# Mutating an antibody against a DUF3892 protein

The target is a DUF3892 domain-containing protein from Kushneria, possibly a single domain of it.

Target sequence: MHYRRVMATGCDPRGRITRLCNFSTGWVLVTATQAIREIETGRCQYYIQDDCGSSDLIVTRDREGCQLQVDPAGASRITLVNLLNC

Starting antibody Fv, numbered sequentially along each chain: VH: QVQLQESGPGLVKPSETLSLTCTVSGGSISSGLQQWGWIRQPPGKGLEWIGSIVLGRLTLYNPSLKSRVTISVDTSKNQFSLKMNSMTAADTAVYYCARTTYHLSDSEEYIEPSEFAYWGQGTLVTVSS VL: QSALTQPPSVSGAPGQRVAISCTGSSANSGLGSYVHWYQQLPRTAPKLLIYGNNKRPSGVPDRFSGSQSGTSASLVITGLQPEDEADYFCQSQDEVHDYRVFGTGTKVTVL

Backbone model:
């Protein structure tokens, strides 16, 4: 299990997360589709972190498919769409 | 074709603030995932990363220097700058600006860093009384 | 200052193999996922030599190779040439605290 800190996100015009970015480790950009696959297979866990703490990203499903969102049980206060855009 | 050139004073008095500028040609400083960094090297010694800026505004700093360093961007001039407060003789060094590049991973599932592939020629900054 | 540890110098005759180690210190959390290497010829800026542990940028001869195993990384130069006489620095990153760290540097001398 690899833990990966998310520092920025990209969105489509509807505000859905399409990509995750990091600028200080061994990855720079991964698509949301690939990140979802990695979370669901247990290969990677993605998280955000701020001064308040850490929160994992979780996969949710709606009528339009899988999406990433912040686990509401986490300690961080920043949302995915409010991170810096990459 | 990306070229970087450092400019600024070569002599700084103790306790004063160093101000250096890196002028970038052959590419835009405000686009892409490249990081724009400052690295220094005291004479005869090793390299020390000072900090980087990415996406025109996200700064990452060496924690040992963070309290006295500011990196900023002037997109209209295609430049990024270093300010370092409270200079001492230990800060005498050649200062380099540099840019990262990146590559598609072996699995083609990620973009991964290739790190500092482009460097300026360096500028010596001496701190003396 | 949390520099990665490298031997201060190594030497070899032309045609020989030399290896340079890069390790985390007890003050560091060790090496990150990837280690990169730079060559610095006298009075010049560093040049990226190896990235992502073992990949060579275009123009770098295949006698330069890199590897990482656990808390240690290595740069190997085979078929040592007089022009390889330079300083070599490793670089990794602290993936928890988002900063880059260089090694202490190794002078390679060609005898």

All structures and binding changes here are computed predictions, not experimental observations.

## 1. Heavy-chain Pro113Arg + light-chain Arg100Gly

What happens when CDR-H3 gains an arginine and CDR-L3 loses one?

Result: Predicted binding is about the same, and the starting antibody remains the best design so far. Heavy-chain Pro113 lies against target Gly26, Trp27 and Val28, whereas arginine makes a backbone hydrogen bond with Gly26 instead. Light-chain Arg100 only grazes target Phe23, and glycine has no lasting contact. Elsewhere, heavy-chain Glu109 gains a hydrogen bond to target Thr31, and light-chain Glu95 leaves target Thr25. Gains and losses may cancel.

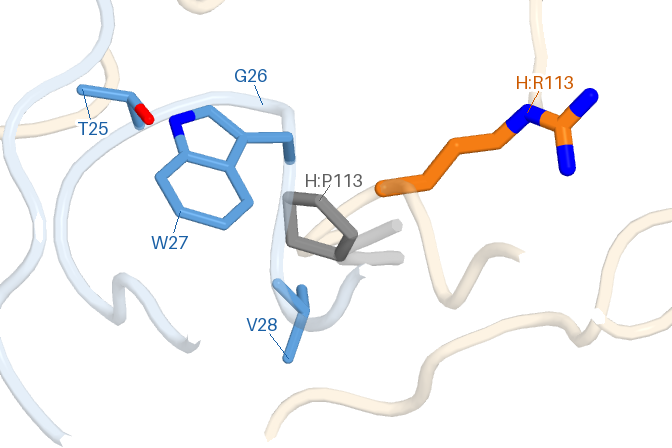
Heavy-chain Pro113Arg near target Thr25, Gly26, Trp27 and Val28, with the old side chain gray, the new one orange and target residues blue. Dashes in these pictures mark polar contacts in a single prediction; a bond that most other predictions lack is treated as absent in the text.

## 2. Heavy-chain Leu33Lys

How does a lysine fare in place of this CDR-H1 leucine?

Result: The mutant is predicted to bind far worse and is set aside. Leucine nestles against target Phe23, Val28 and Leu29, all hydrophobic. With lysine, the model cannot place the antibody reliably, so its contacts are unknown. A likely reason is the cost of pulling a charge out of water into greasy surroundings.

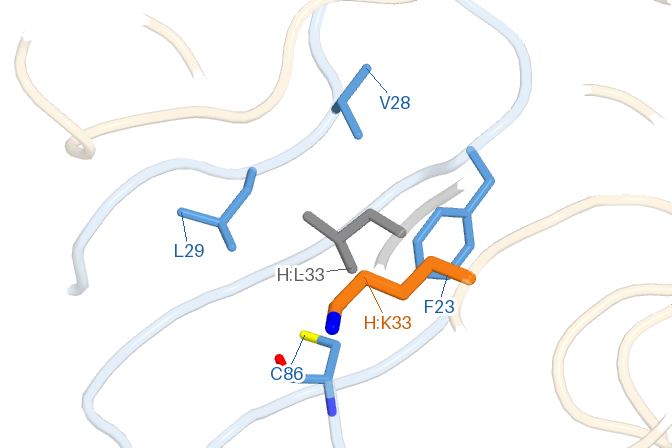
Heavy-chain Leu33Lys with target Phe23, Val28, Leu29 and Cys86.

## 3. Heavy-chain Gln35Met

What if a CDR-H1 amide gives way to a nonpolar side chain?

Result: The mutation is expected neither to help nor to hurt, and is not kept. Glutamine touches target Phe23 and hydrogen-bonds to its backbone, while methionine keeps only the packing. Light-chain Arg100 now bonds to that backbone, perhaps compensating. Heavy-chain Leu33 also reaches target Cys86, while heavy-chain Ile111 loses its packing against target Val28.

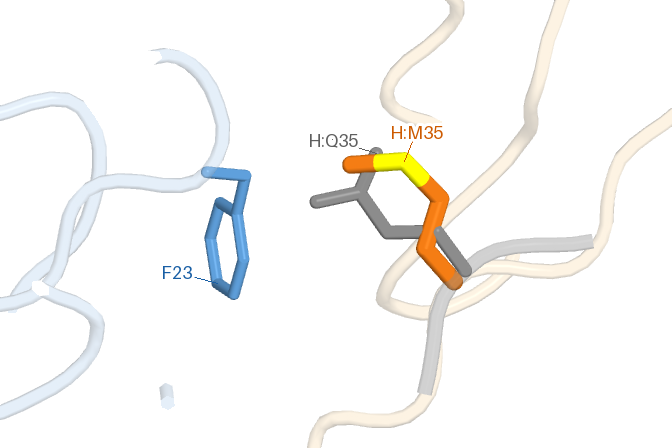
Heavy-chain Gln35Met beside target Phe23.

## 4. Heavy-chain Glu109Asp

Does shortening this CDR-H3 acid by one carbon matter?

Result: Predicted binding hardly moves, so glutamate stays. It both touches and hydrogen-bonds to Gln34 in a target helix, and aspartate retains the touch without the bond. That bond seems to be worth little, as is common when water can take its place.

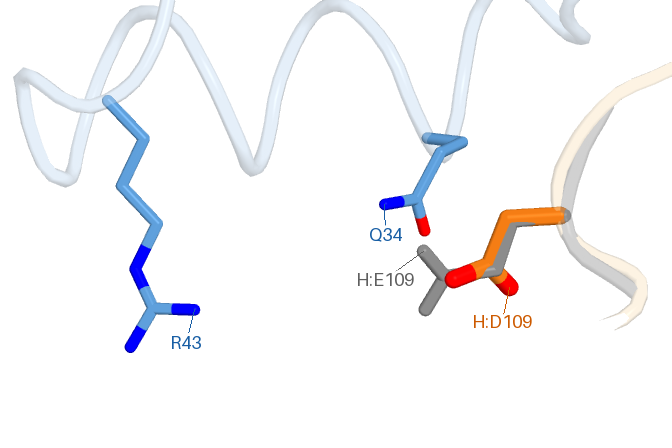
Heavy-chain Glu109Asp with target Gln34 and Arg43.

## 5. Light-chain Asp98Tyr

What comes of trading a small acid in CDR-L3 for an aromatic ring?

Result: The trade is expected to hurt and is dropped. Aspartate forms a salt bridge with target Arg5 and a hydrogen bond with Ser24. Tyrosine spreads over target Arg5, Met7, Asn22 and Ser24, bonding to Asn22 and the Arg5 backbone. However, the salt bridge is gone, and heavy-chain Leu33 slips off target Phe23. The wider footprint apparently cannot repay these losses.

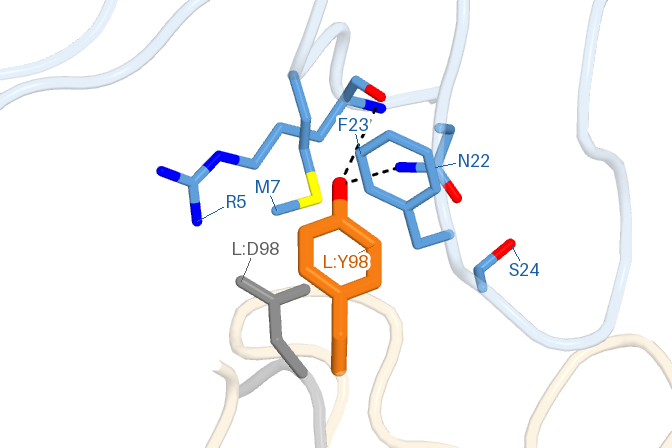
Light-chain Asp98Tyr among target Arg5, Met7, Asn22, Phe23 and Ser24.

## 6. Heavy-chain Val54Met

What does a longer hydrophobic side chain do here in CDR-H2?

Result: Binding is predicted to be far worse, and valine stays. Valine is one of several heavy-chain residues gathered around target Phe23. Methionine yields no trustworthy model of the complex, so contacts cannot explain the loss. Plausibly the space fits a short, branched side chain and little more.

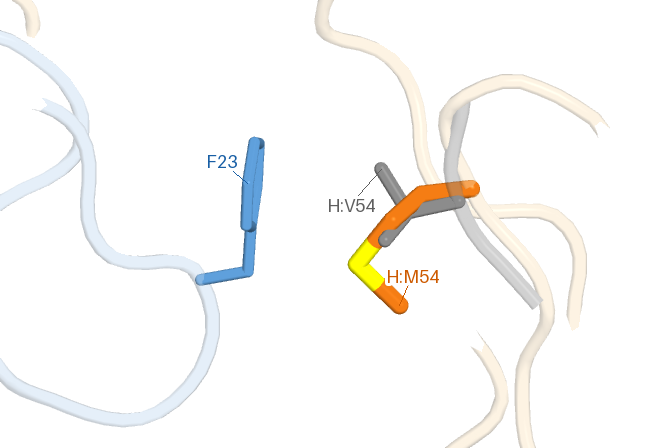
Heavy-chain Val54Met beside target Phe23.

## 7. Heavy-chain Tyr110Phe + Ile111Leu

What follows from two conservative mutations side by side in CDR-H3?

Result: The pair leaves predicted binding essentially level and is not adopted. Tyrosine hydrogen-bonds to target Arg4 and Glu38 and rests against Arg4 and Val30. Phenylalanine, lacking the hydroxyl, keeps only Val30. Leucine reproduces isoleucine's packing and backbone hydrogen bonds with target Val28 and Leu29. The hydroxyl may be dispensable, although leucine could be masking a cost.

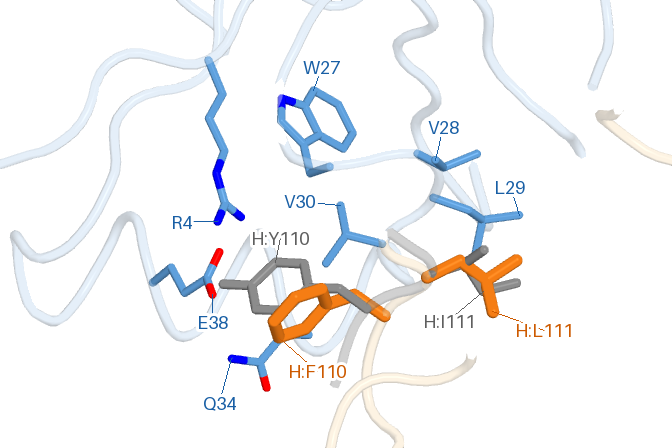
Heavy-chain Tyr110Phe + Ile111Leu with target Arg4, Trp27, Val28, Leu29, Val30, Gln34 and Glu38.

## 8. Heavy-chain Leu55Phe

How does phenylalanine compare with leucine at this CDR-H2 position?

Result: Phenylalanine is predicted to bind worse and is discarded. Leucine touches target Phe23, Leu84 and Cys86, but the ring holds on to none of them. Neighbors rearrange too: heavy-chain Leu33 leaves target Leu29, and heavy-chain Arg57 moves from target Leu84 to Phe23 and the Asn85 backbone. The rigid ring seems to be the wrong shape for this patch.

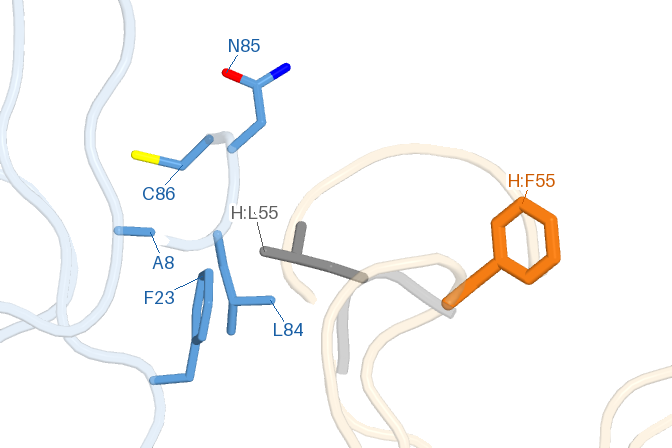
Heavy-chain Leu55Phe with target Ala8, Phe23, Leu84, Asn85 and Cys86.

## 9. Light-chain Asp98Glu

What if this CDR-L3 acid grows by one carbon?

Result: The mutant is predicted to bind better and becomes the best design so far. Glutamate keeps the salt bridge with target Arg5 and the packing against Ser24, though it loses the Ser24 hydrogen bond. No new contact explains the gain, but the longer reach may ease the charge pairing. Together with step 5, this suggests that negative charge matters here.

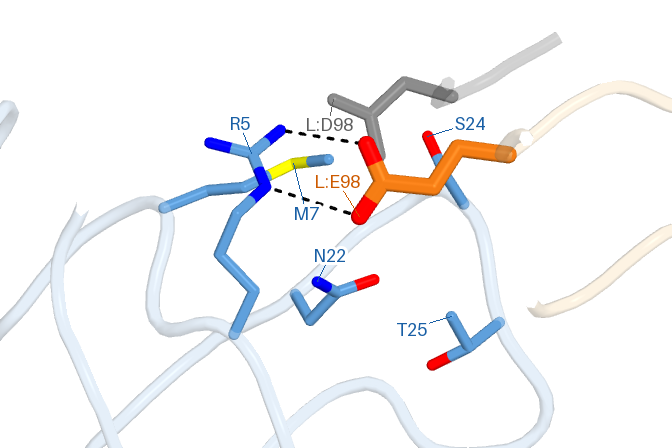
Light-chain Asp98Glu among target Arg5, Met7, Asn22, Ser24 and Thr25.

## 10. Heavy-chain Ser114Asn

With light-chain Glu98 in place, what does exchanging one small polar CDR-H3 residue for another do?

Result: Asparagine is expected to help, and it joins the best design so far. Neither residue makes lasting contact with the target. Yet heavy-chain Glu109 gains a backbone hydrogen bond with target Thr31, and heavy-chain Tyr110 adds packing against target Trp27 and Gln34. The effect is probably indirect, through the shape of the loop.

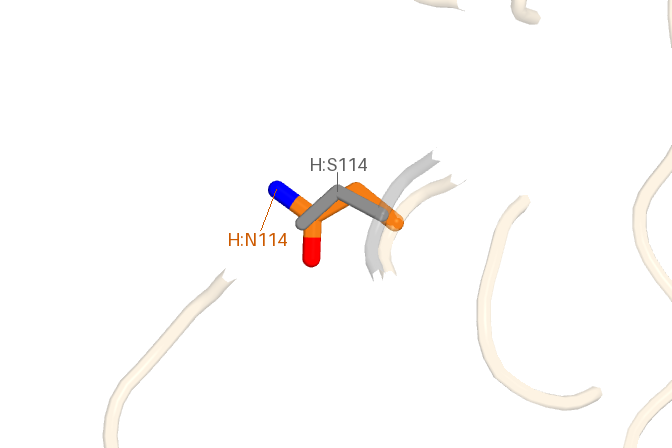
Heavy-chain Ser114Asn, with no target residue near enough to draw.

## 11. Heavy-chain Tyr110Met

What happens when a flexible chain replaces this CDR-H3 ring?

Result: The mutation is expected to hurt, so tyrosine stays. Methionine still touches target Trp27 and Val30, but loses the packing against Arg4 and Gln34 and the hydrogen bonds to Arg4 and Glu38. Heavy-chain Glu109 exchanges a hydrogen bond to target Thr31 for a salt bridge with Arg37. Since phenylalanine also lacks tyrosine's bonds and appears tolerated in step 7, the missing ring may be the main cost.

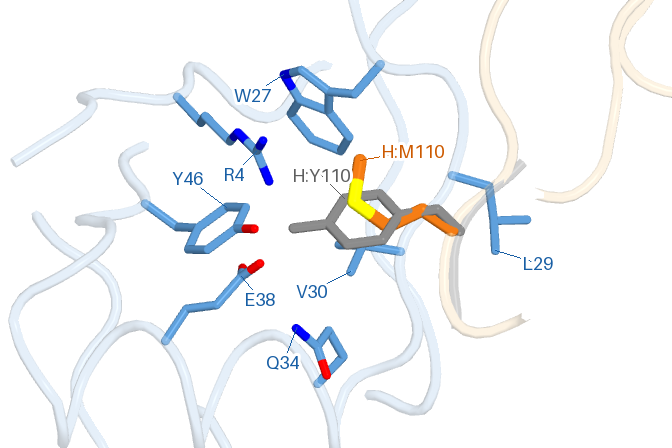
Heavy-chain Tyr110Met with target Arg4, Trp27, Leu29, Val30, Gln34, Glu38 and Tyr46.

## 12. Heavy-chain Leu58Phe + Tyr110Trp

How does the antibody respond to larger side chains in both CDR-H2 and CDR-H3?

Result: This design is predicted to bind far worse and goes no further. Phenylalanine keeps leucine's contacts with target Met7, Phe23 and Leu84. Tryptophan retains target Val30 and Gln34 but loses Arg4, Trp27 and Glu38, and heavy-chain Pro113 comes away from target Gly26. Extra bulk may unseat CDR-H3, though neither mutation can be blamed alone.

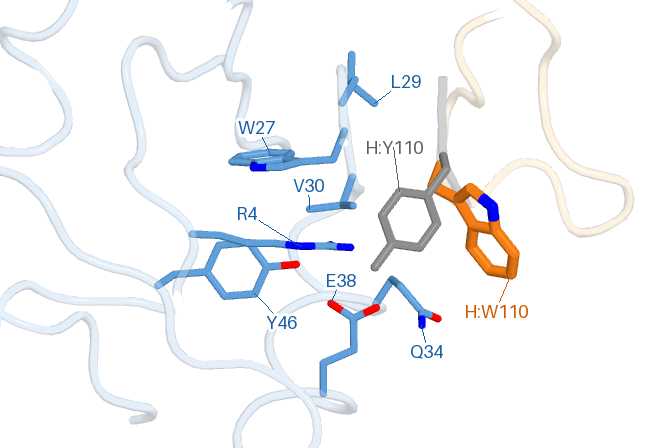
Heavy-chain Tyr110Trp with target Arg4, Trp27, Leu29, Val30, Gln34, Glu38 and Tyr46.

## 13. Heavy-chain Ser107Thr + light-chain Gly32Asp

What do an extra methyl group in CDR-H3 and an acid in CDR-L1 bring?

Result: Together they are predicted to bind better, and both enter the best design so far. Heavy-chain position 107 has no stable target contact before or after, and light-chain Gly32 has none either. Aspartate, however, forms a salt bridge with target Arg4, hydrogen-bonds to His2, touches His2 and Trp27, and pairs its backbone with that of Gly26. Light-chain Leu31 also reaches target His2. An acid beside arginine and histidine is the likelier source of the gain, but it is not tested alone.

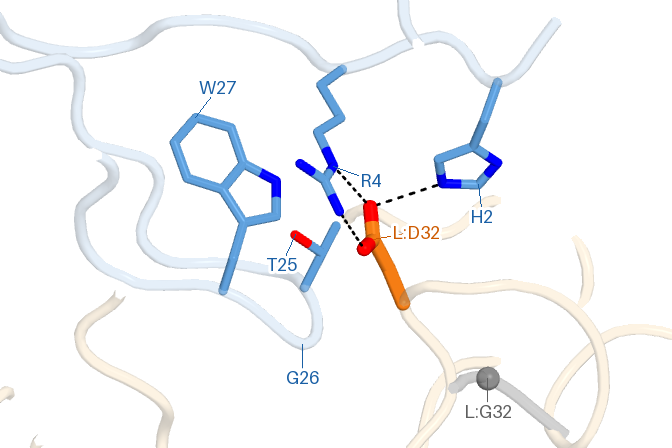
Light-chain Gly32Asp with target His2, Arg4, Thr25, Gly26 and Trp27, the old antibody overlaid on the new pose.

## 14. Heavy-chain Tyr110Arg + light-chain Arg100Lys

What if CDR-H3 takes on a positive charge while CDR-L3 swaps one base for another?

Result: The combination is expected to hurt and is left behind. Heavy-chain Arg110 touches target Trp27 and Val30, but loses tyrosine's hydrogen bonds and sits near target Arg4, a like charge. Light-chain Lys100 merely brushes target Phe23, as arginine does. Repulsion and the lost ring are plausible causes, although the pairing leaves that uncertain.

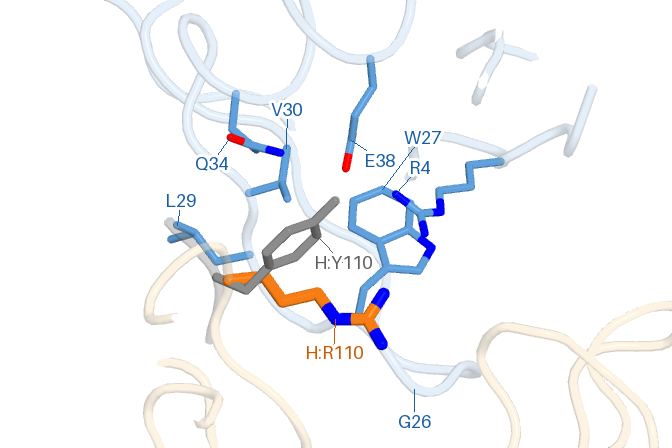
Heavy-chain Tyr110Arg with target Arg4, Gly26, Trp27, Leu29, Val30, Gln34 and Glu38.

## 15. Heavy-chain Pro113Gly

What does replacing a rigid CDR-H3 residue with the most flexible one do?

Result: Glycine is predicted to bind worse, and proline stays. Packing against target Gly26, Trp27 and Val28 gives way to a backbone hydrogen bond with Gly26. Heavy-chain Glu109 loses its bonds to target Thr31 and ends up near the like-charged Glu38. Arginine loses the same packing in step 1 with no net predicted penalty, albeit alongside another mutation, so glycine's flexibility may be the problem.

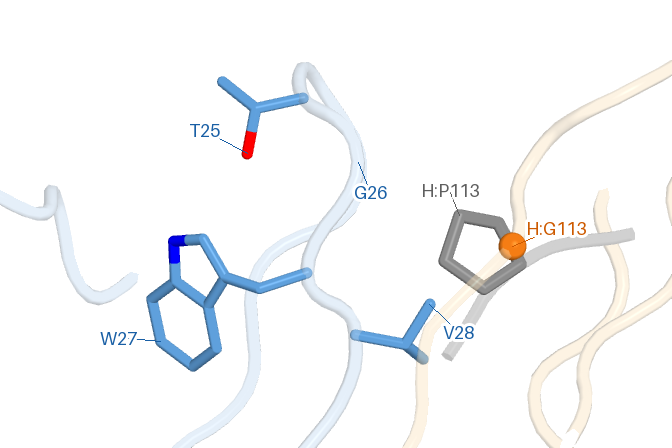
Heavy-chain Pro113Gly near target Thr25, Gly26, Trp27 and Val28.

## 16. Heavy-chain Arg57Glu + Pro113Gly

What happens when that glycine comes with a charge reversal in CDR-H2?

Result: The pair is expected to hurt, and neither mutation is kept. Glutamate touches target Leu84 just as arginine does. Glycine again trades proline's packing for a backbone bond to target Gly26, and heavy-chain Glu109 again loses target Thr31. Glycine alone could account for the outcome, so the charge reversal is hard to judge.

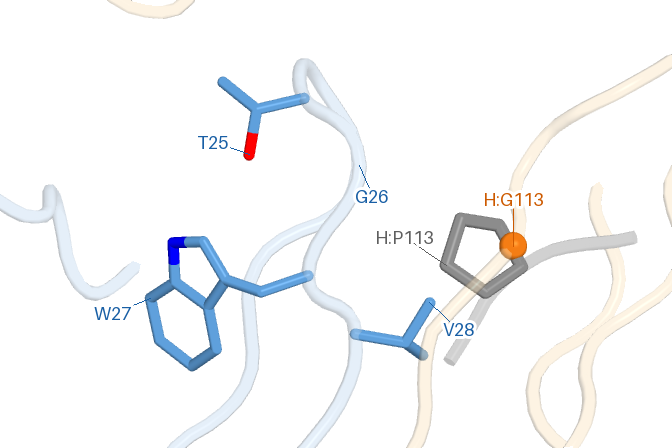
Heavy-chain Pro113Gly, from the double mutant, near target Thr25, Gly26, Trp27 and Val28.

## The final design and what the target wants

The best design overall carries heavy-chain Ser107Thr + Ser114Asn and light-chain Gly32Asp + Asp98Glu. It is predicted to bind far better than the starting antibody, with a confidently modelled interface.

Final sequence: VH: QVQLQESGPGLVKPSETLSLTCTVSGGSISSGLQQWGWIRQPPGKGLEWIGSIVLGRLTLYNPSLKSRVTISVDTSKNQFSLKMNSMTAADTAVYYCARTTYHLSDTEEYIEPNEFAYWGQGTLVTVSS VL: QSALTQPPSVSGAPGQRVAISCTGSSANSGLDSYVHWYQQLPRTAPKLLIYGNNKRPSGVPDRFSGSQSGTSASLVITGLQPEDEADYFCQSQDEVHEYRVFGTGTKVTVL

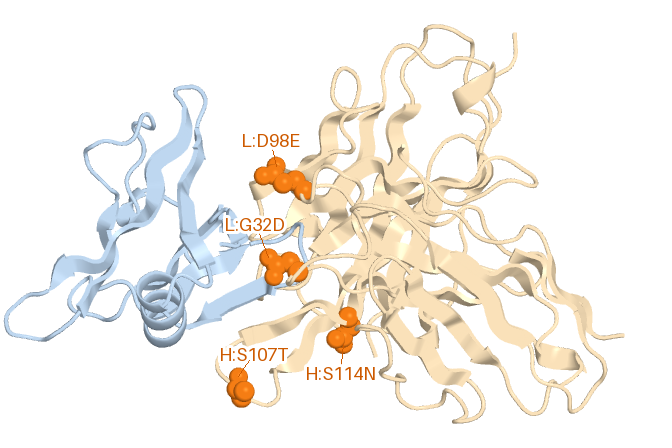
The whole final complex, with the target pale blue, the antibody pale orange and the mutated side chains as orange spheres.

The predictions favor a snug aliphatic cluster around target Phe23, supplied by heavy-chain Leu33, Val54, Leu55, Leu58 and Leu60. They disfavor lysine at 33 and larger side chains at 54 and 55, while heavy-chain position 35 accepts glutamine or methionine.

Along the target strand from Trp27 to Thr31, they favor a well-seated CDR-H3. That means tyrosine or possibly phenylalanine at heavy-chain 110, isoleucine or leucine making backbone bonds at 111, proline rather than glycine at 113, and asparagine at 114. Methionine at 110 fares worse, as do the paired mutations that put tryptophan or arginine there.

Finally, the predictions favor acids facing the target's arginines: light-chain Glu98 opposite Arg5 and, with less certainty, light-chain Asp32 opposite Arg4 and His2. They argue against giving up the Arg5 salt bridge for a broader patch of contact.